# Mutating a nanobody against a CARD domain-containing protein

The target is a CARD domain-containing protein from Clupeocephala, possibly just one domain of it: FNAKFVDNHRANLIQKVSMVMAITERLGEMVHPETYSNIQAKKTNQDKLRVLYSTLQSGGLRVKAAFYDALETHEPDLLADWASRLG

The starting binder is a nanobody: QVQLVESGGGLVQAGGSLRLSCAASGFTVSSNFMAWYRQAPGKEREWVAAITSREGYTRYADSVKGRFTISRDNAKNTVYLQMNSLKPEDTAVYYCNVLVPGDDGDLRAYWGQGTQVTVSA

Modelled complex:
């Protein structure tokens, strides 16, 4: 598990993540119903993820771990692409 | 220390099969995101298949979907790529990759040296 990845790459992830609703649904009860509704109401993936990040930033290590696991599941291309630039 | 050693490459006729292996040390394959990439001469390295940490969900690039299967054997600490119905365009060096948290808590990528796969018509 890597909580610092979620914190350190906020701007990049906001620009690139497309599966925000699937990720949010996978977090389940970790996302309050009001926050879920706010995410759903946003028009762009970027704005959806900005709202979700408020939950990630306040939720501690457990929520950040769940978010990373959801990225692996729903955005493996993004993680693979990010990995190719590391070295 | 993290190490990845690929093996199983070679020359095969179109329509044939190969199984690549990625022997891992310094981390546990079931605890980390792992993937196979390939790079053909004059092209950028491209992602081929991935297996997620813990649950082991698999994903594939469209160009190999239905023909390639990624899997892992936790007892041998090894990840495999089963390649079936090979085509000449699958000719490339294949690399294994892992994402491992560093001592600062951020992810780092580690790569093997690669194994050559050549598919003849």
């Amino acid at each position: 598990f890597n909580a610092k990845f979620v914190d350190n790459h906020r701007a990049n992830l906001i620009q690139k993540v497309s599966m925000v609703m699937a990720i949010t649904e996978r977090l389940g009860e970790m996302v309050h119903p009001e926050t879920y509704s706010n995410i759903q109401a946003k028009k762009t993936n970027q704005d959806k993820l900005r709202v979700l990040y408020s939950t990630l930033q306040s939720g501690g290590l457990r929520v950040k771990a769940a978010f990373y696991d959801a990225l692996e599941t729903h955005e493996p291309d993004l993680l693979a692409d990010w990995a190719s630039r590391l070295g | 220390q993290v190490q990845l050693v690929e093996s199983g490459g070679g020359l095969v006729q179109a329509g044939g099969s190969l199984r690549l292996s990625c022997a891992a040390s310094g981390f546990t394959v079931s605890s980390n995101f792992m993937a196979w990439y390939r790079q053909a001469p004059g092209k950028e390295r491209e992602w081929v298949a991935a297996i997620t940490s813990r649950e082991g969900y698999t994903r594939y690039a469209d160009s190999v979907k239905g023909r390639f299967t990624i899997s892992r054997d936790n007892a041998k600490n090894t990840v495999y790529l089963q390649m079936n119905s090979l085509k000449p365009e699958d000719t490339a060096v294949y690399y294994c990759n892992v994402l491992v948290p560093g001592d600062d808590g951020d992810l780092r990528a580690y790569w093997g040296q690669g194994t050559q796969v050549t598919v003849s018509a």

The site is mostly helical. The binder's CDR2 meets target R26, D69, E72 and T73, its CDR1 and framework cover the stretch from target E72 to S84, and its CDR3 reaches the target's N-terminal residues along with Y68, W82, A83 and L86. Numbering is sequential along each chain, not by an antibody scheme.

All structures are computed, and each effect reflects how a modelled interface is rated, not a measurement. Every binder mutant is built on, and compared with, the best design so far, called the template.

## T to S at position 52 and V to M at position 100

In CDR2, T52 packs against target E72, while V100 in CDR3 has no steady partner. With S and M in their places, predicted affinity increases, and this mutant becomes the template. S52 only grazes E72, M100 makes no lasting contact, and binder L99 shifts from target W82 to L79. The contacts do not explain the gain or say which mutation supplies it.

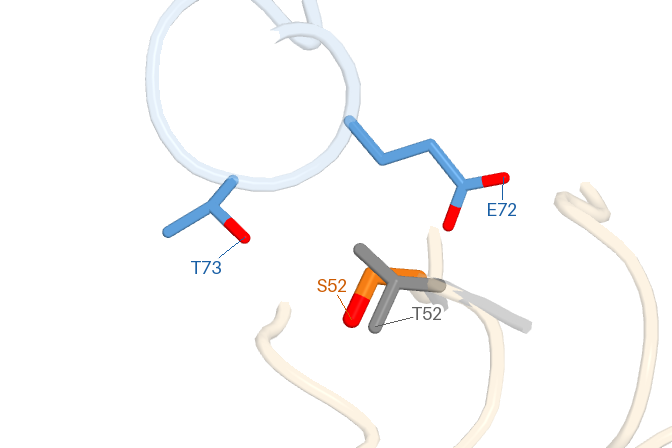
T to S at position 52 beside target E72 and T73, with the old side chain gray, the new one orange and target residues blue. In every panel, a dashed line is a polar contact in that particular model; the description keeps to bonds found in a majority of the models.

## S to T at position 53 and D to E at position 104

S53 hydrogen-bonds to target E72 through both backbone and side chain, and D104 brushes target K4. The predicted effect of T53 with E104 is strongly negative. T53 keeps both bonds and adds packing on E72, while the E104 backbone bonds to target N8. The extra methyl at 53 may crowd the site, but either mutation could be responsible.

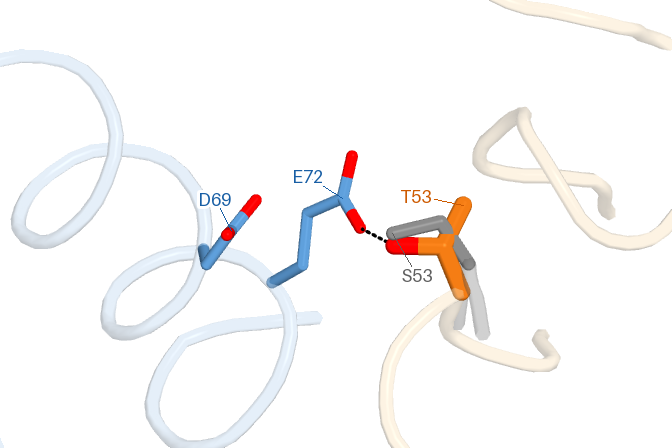
S to T at position 53, with target D69 and E72.

## S to R at position 53 and P to S at position 101

Here R replaces S53, the partner of target E72, and S replaces P101, which packs on target F1 and N2. Predicted affinity decreases. R53 forms salt bridges with target D69 and E72, and S101 hydrogen-bonds to F1 and N2. These attractive-looking contacts may not repay the added bulk at 53 or the lost packing at 101.

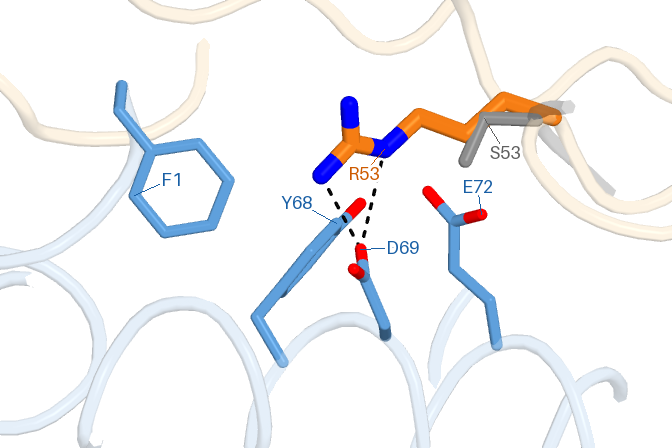
S to R at position 53, with target F1, Y68, D69 and E72.

## N to P at position 97

N97, at the base of CDR3, lies just within reach of target A83. Proline here brings a large decrease in predicted affinity. P97 has no steady target contact, but there was little to lose, so the likelier cost is structural: proline lacks a backbone NH and may distort the strand leading into the loop.

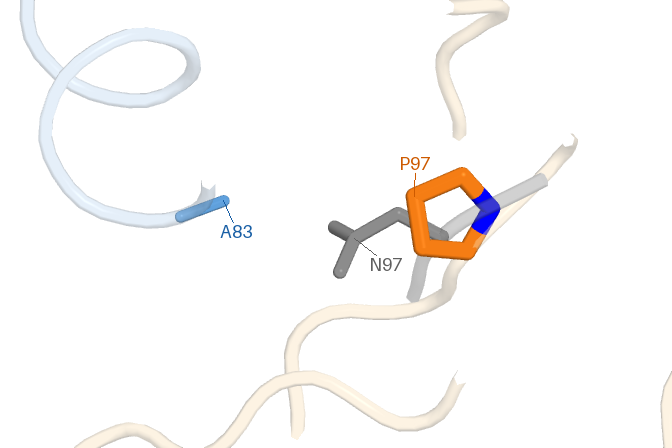
N to P at position 97, with target A83.

## S to Y at position 52 and L to Y at position 99

S52 sits lightly against target E72, and L99 packs on target L79 and A83. With tyrosine at both, predicted affinity decreases sharply. The model no longer places the binder with confidence, so there are no new contacts to read. One or both rings may be too large.

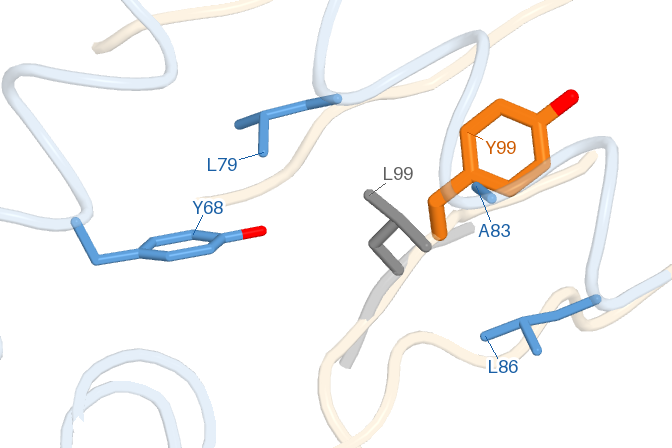
L to Y at position 99, with target Y68, L79, A83 and L86.

## S to I at position 53

Isoleucine replaces the serine whose backbone and hydroxyl both hold target E72. The predicted effect is strongly negative, and no reliable binding mode emerges. A branched hydrocarbon cannot replace the hydroxyl's bond, and it probably fits badly against the carboxylate.

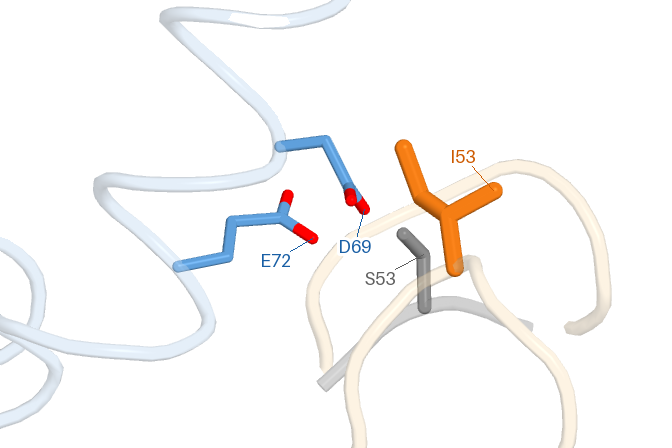
S to I at position 53, with target D69 and E72.

## E to Q at position 55

E55 in CDR2 forms a salt bridge with target R26. Glutamine leaves predicted affinity about the same, and the template stays. Q55 hydrogen-bonds to R26, which suggests that the charge itself adds little.

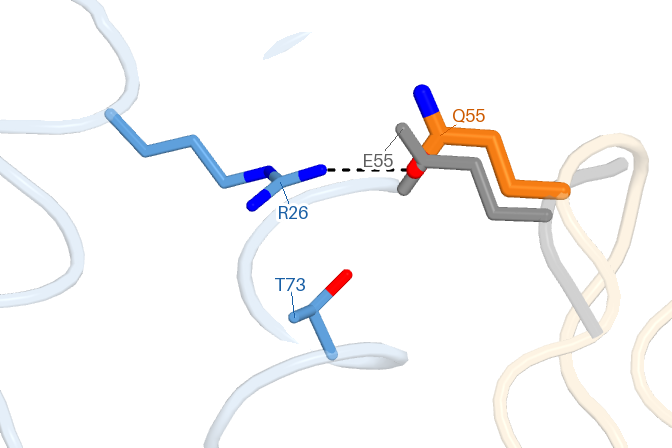
E to Q at position 55, with target R26 and T73.

## G to A at position 105

G105 in CDR3 skims target F1, K4 and F5. The predicted effect of alanine is neutral, so it is not kept. A105 makes backbone-to-backbone hydrogen bonds with target A3 and K4. The loop seems to accommodate a methyl without profiting from it.

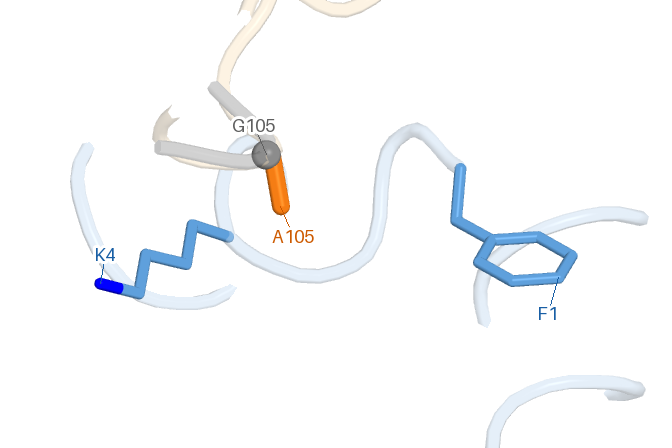
G to A at position 105, with target F1 and K4.

## R to S at position 59

In the template, R59 of CDR2 packs on target P76. Serine increases predicted affinity and is carried forward. S59 still rests on P76, so the contacts offer no clear explanation. Perhaps a short side chain does the same job without the cost of immobilizing a long, charged one.

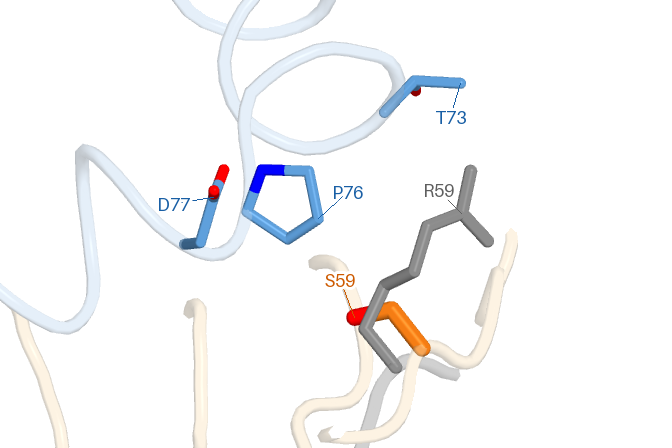
R to S at position 59, with target T73, P76 and D77.

## D to N at position 104 and L to G at position 107

The D104 backbone now bonds to target K4, and L107 packs on target N2, F5 and Y68. For N104 with G107, the predicted effect is negative. The backbone bond moves to target N8, and G107 makes only glancing contact with target W82 and L86. Losing leucine's cover of an aromatic surface is the plausible cost, though it is not tested alone.

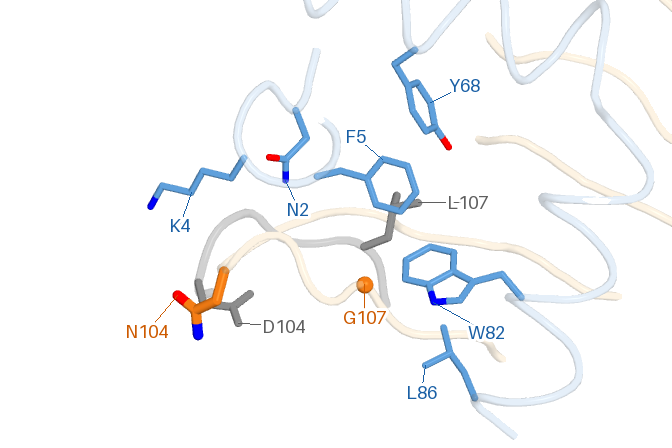
L to G at position 107 and D to N at position 104, with target N2, K4, F5, Y68, W82 and L86.

## D to F at position 104 and D to L at position 106

Both aspartates make hydrogen bonds, D104 through its backbone to target K4 and D106 to target N8 and H9. Making both hydrophobic decreases predicted affinity. F104 finds no steady partner, and L106 hardly reaches N8 and H9. The pair appears to give up polar bonds without burying anything in return.

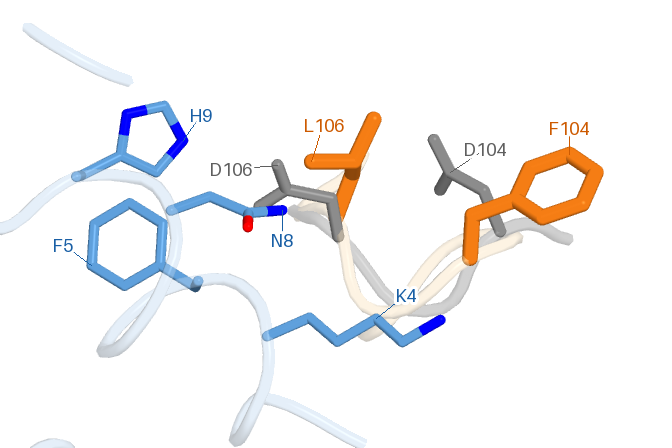
D to L at position 106 and D to F at position 104, with target K4, F5, N8 and H9.

## P to V at position 101

P101 packs on target F1 and N2. With valine the predicted effect is positive, and this mutant becomes the template. V101 keeps those contacts and adds target F5 and Y68, while the backbones of binder D103, D104 and G105 now bond to target N2, N8 and H9 respectively. Valine likely suits the aromatic cluster, and removing the proline ring may let the loop settle along the target.

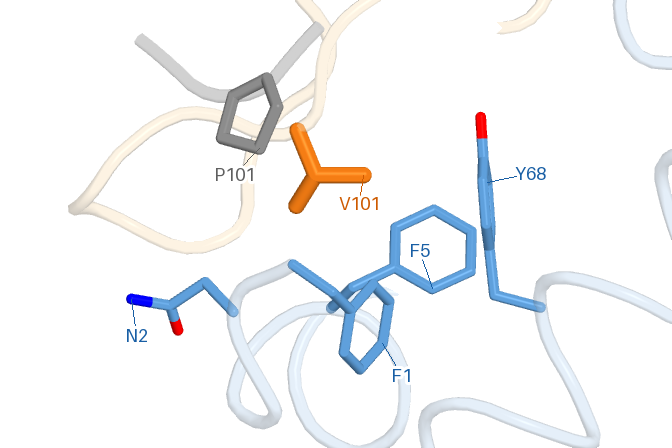
P to V at position 101, with target F1, N2, F5 and Y68.

## E to R at position 55

This mutation reverses the charge of E55, the salt-bridge partner of target R26. Predicted affinity is essentially unchanged, and E55 stays. R55 puts a positive charge near R26 without evident penalty. As with glutamine, the bridge looks dispensable, perhaps because water screens it.

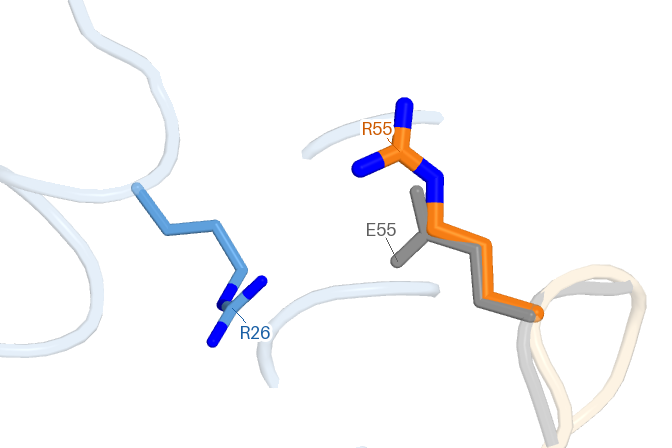
E to R at position 55, with target R26.

## S to T at position 53

Threonine now replaces S53, with its two bonds to target E72, as a single mutation. Predicted affinity decreases. T53 retains both bonds, so their loss is not the cause. Together with the isoleucine and arginine mutants, this suggests little tolerance for anything larger than serine.

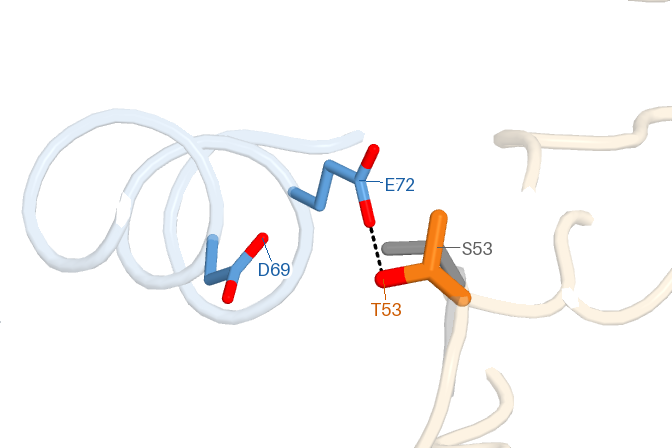
S to T at position 53, with target D69 and E72.

## F to T at position 33 and L to M at position 107

F33 in CDR1 lies across target E72, P76 and L79, and L107 now packs on target F5 and W82. The predicted effect of T33 with M107 is large and negative. T33 makes only a hydrogen bond to E72, whereas M107 keeps leucine's partners and adds target L86. Loss of the aromatic ring is the likelier cause, though the mutations are not separated.

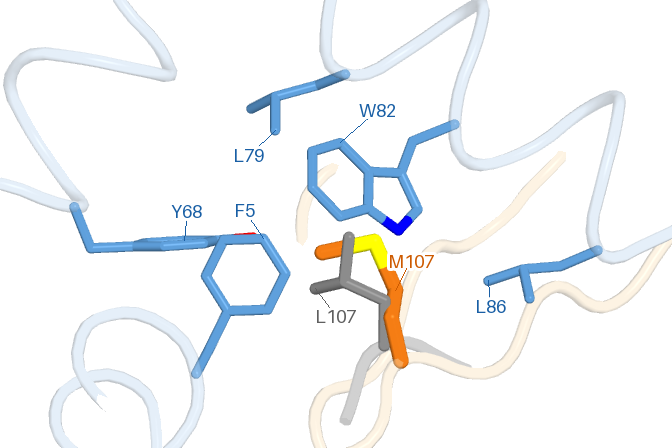
L to M at position 107, with target F5, Y68, L79, W82 and L86.

## Y to V at position 57 and D to E at position 103

Y57 in CDR2 packs on target R26 and T73, and the D103 backbone bonds to target N2. V57 with E103 makes no appreciable difference to predicted affinity, and neither is kept. V57 holds on to T73 alone, and E103 preserves the backbone bond. Unless two effects cancel, the ring's contact with R26 matters little.

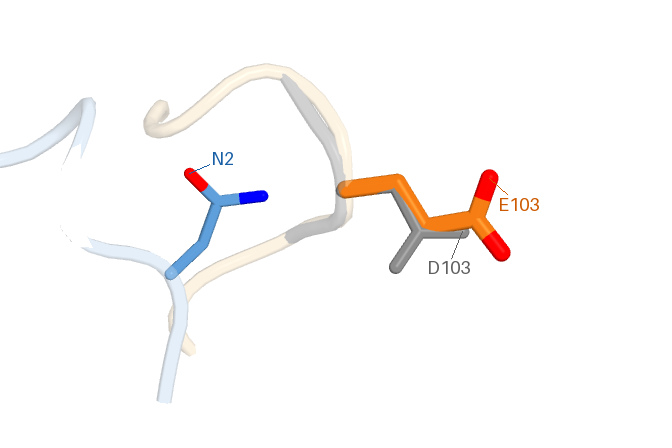
D to E at position 103, with target N2.

## A to R at position 109

A109 in CDR3 packs on target A83 and L86. Predicted affinity decreases steeply with arginine. R109 bonds to the backbone of target L79 and A80, but binder L99 loses target A83 and binder W111 loses target S84. The long, charged side chain probably pries apart a close, largely nonpolar contact.

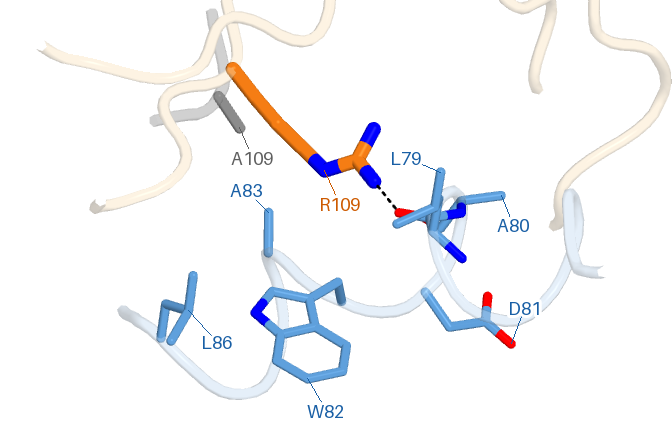
A to R at position 109, with target L79, A80, D81, W82, A83 and L86.

## G to Y at position 105

In this template, the G105 backbone bonds to target H9. Tyrosine has a strongly negative predicted effect. Y105 packs on target K4, but the backbone bonds from binder positions 103 to 105 disappear, and binder V101 loses target F5. Alanine was tolerated on an earlier template, so the ring's bulk is probably what displaces the loop.

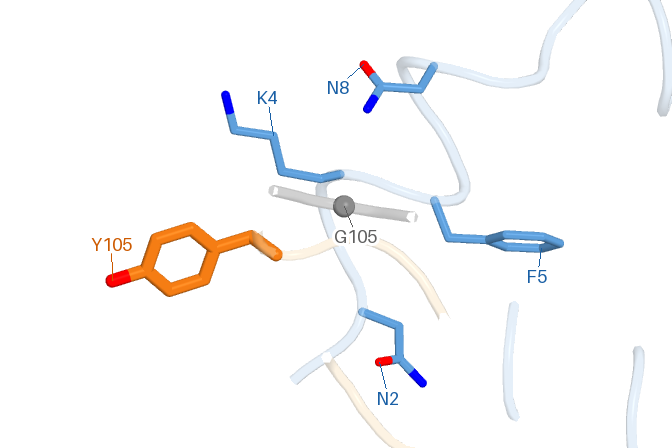
G to Y at position 105, with target N2, K4, F5 and N8.

## V to R at position 101

V101 packs on target F1, N2, F5 and Y68. Putting arginine there decreases predicted affinity. R101 stays on F1 and N2 and bonds to the F1 backbone, but it loses F5 and Y68, and the loop's three backbone bonds that came with valine are gone. The aromatic cluster seems to prefer a compact hydrophobic partner.

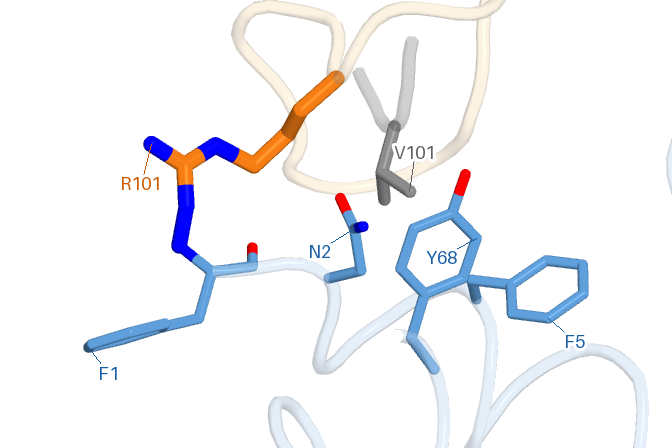
V to R at position 101, with target F1, N2, F5 and Y68.

## The resulting design

The best design is the template carrying S52, S59, M100 and V101. Its interface is modelled with confidence, and its predicted affinity is far above that of the start.

Its sequence is: QVQLVESGGGLVQAGGSLRLSCAASGFTVSSNFMAWYRQAPGKEREWVAAISSREGYTSYADSVKGRFTISRDNAKNTVYLQMNSLKPEDTAVYYCNVLMVGDDGDLRAYWGQGTQVTVSA

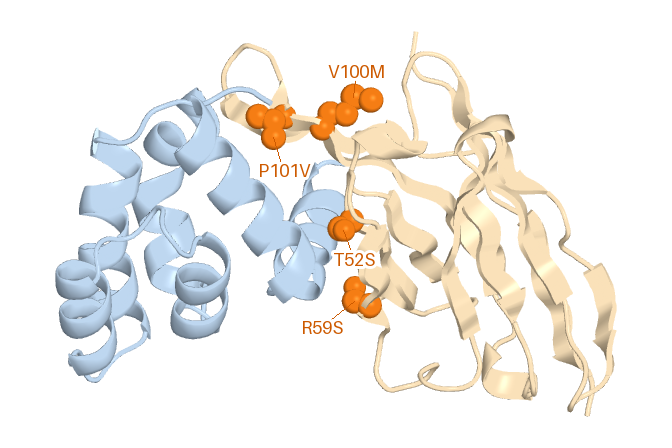
The whole final complex, with the target pale blue, the binder pale orange and the side chains that differ from the start as orange spheres.

## What this target wants from a binder

The predictions favor a compact hydrophobic residue, valine, at binder position 101 against target F1, F5 and Y68. They also favor serine at 53 to hydrogen-bond target E72, serine over arginine at 59 against target P76, and small side chains at 105 and 109. With less certainty, because the mutations came in pairs, they favor F33 over target P76 and L79, leucines at 99 and 107, a small residue at 52, and a polar residue at 106 for target H9.

Binder framework residues Y37, W47 and W111 pack along target D77 to G87 but are untested. The charge at binder position 55, facing target R26, appears to matter little.

The changes to avoid are proline at 97, anything larger than serine at 53, a bulky ring at 105, and arginine at 101 or 109. In these models, a new hydrogen bond or salt bridge does not make up for disturbing a close fit.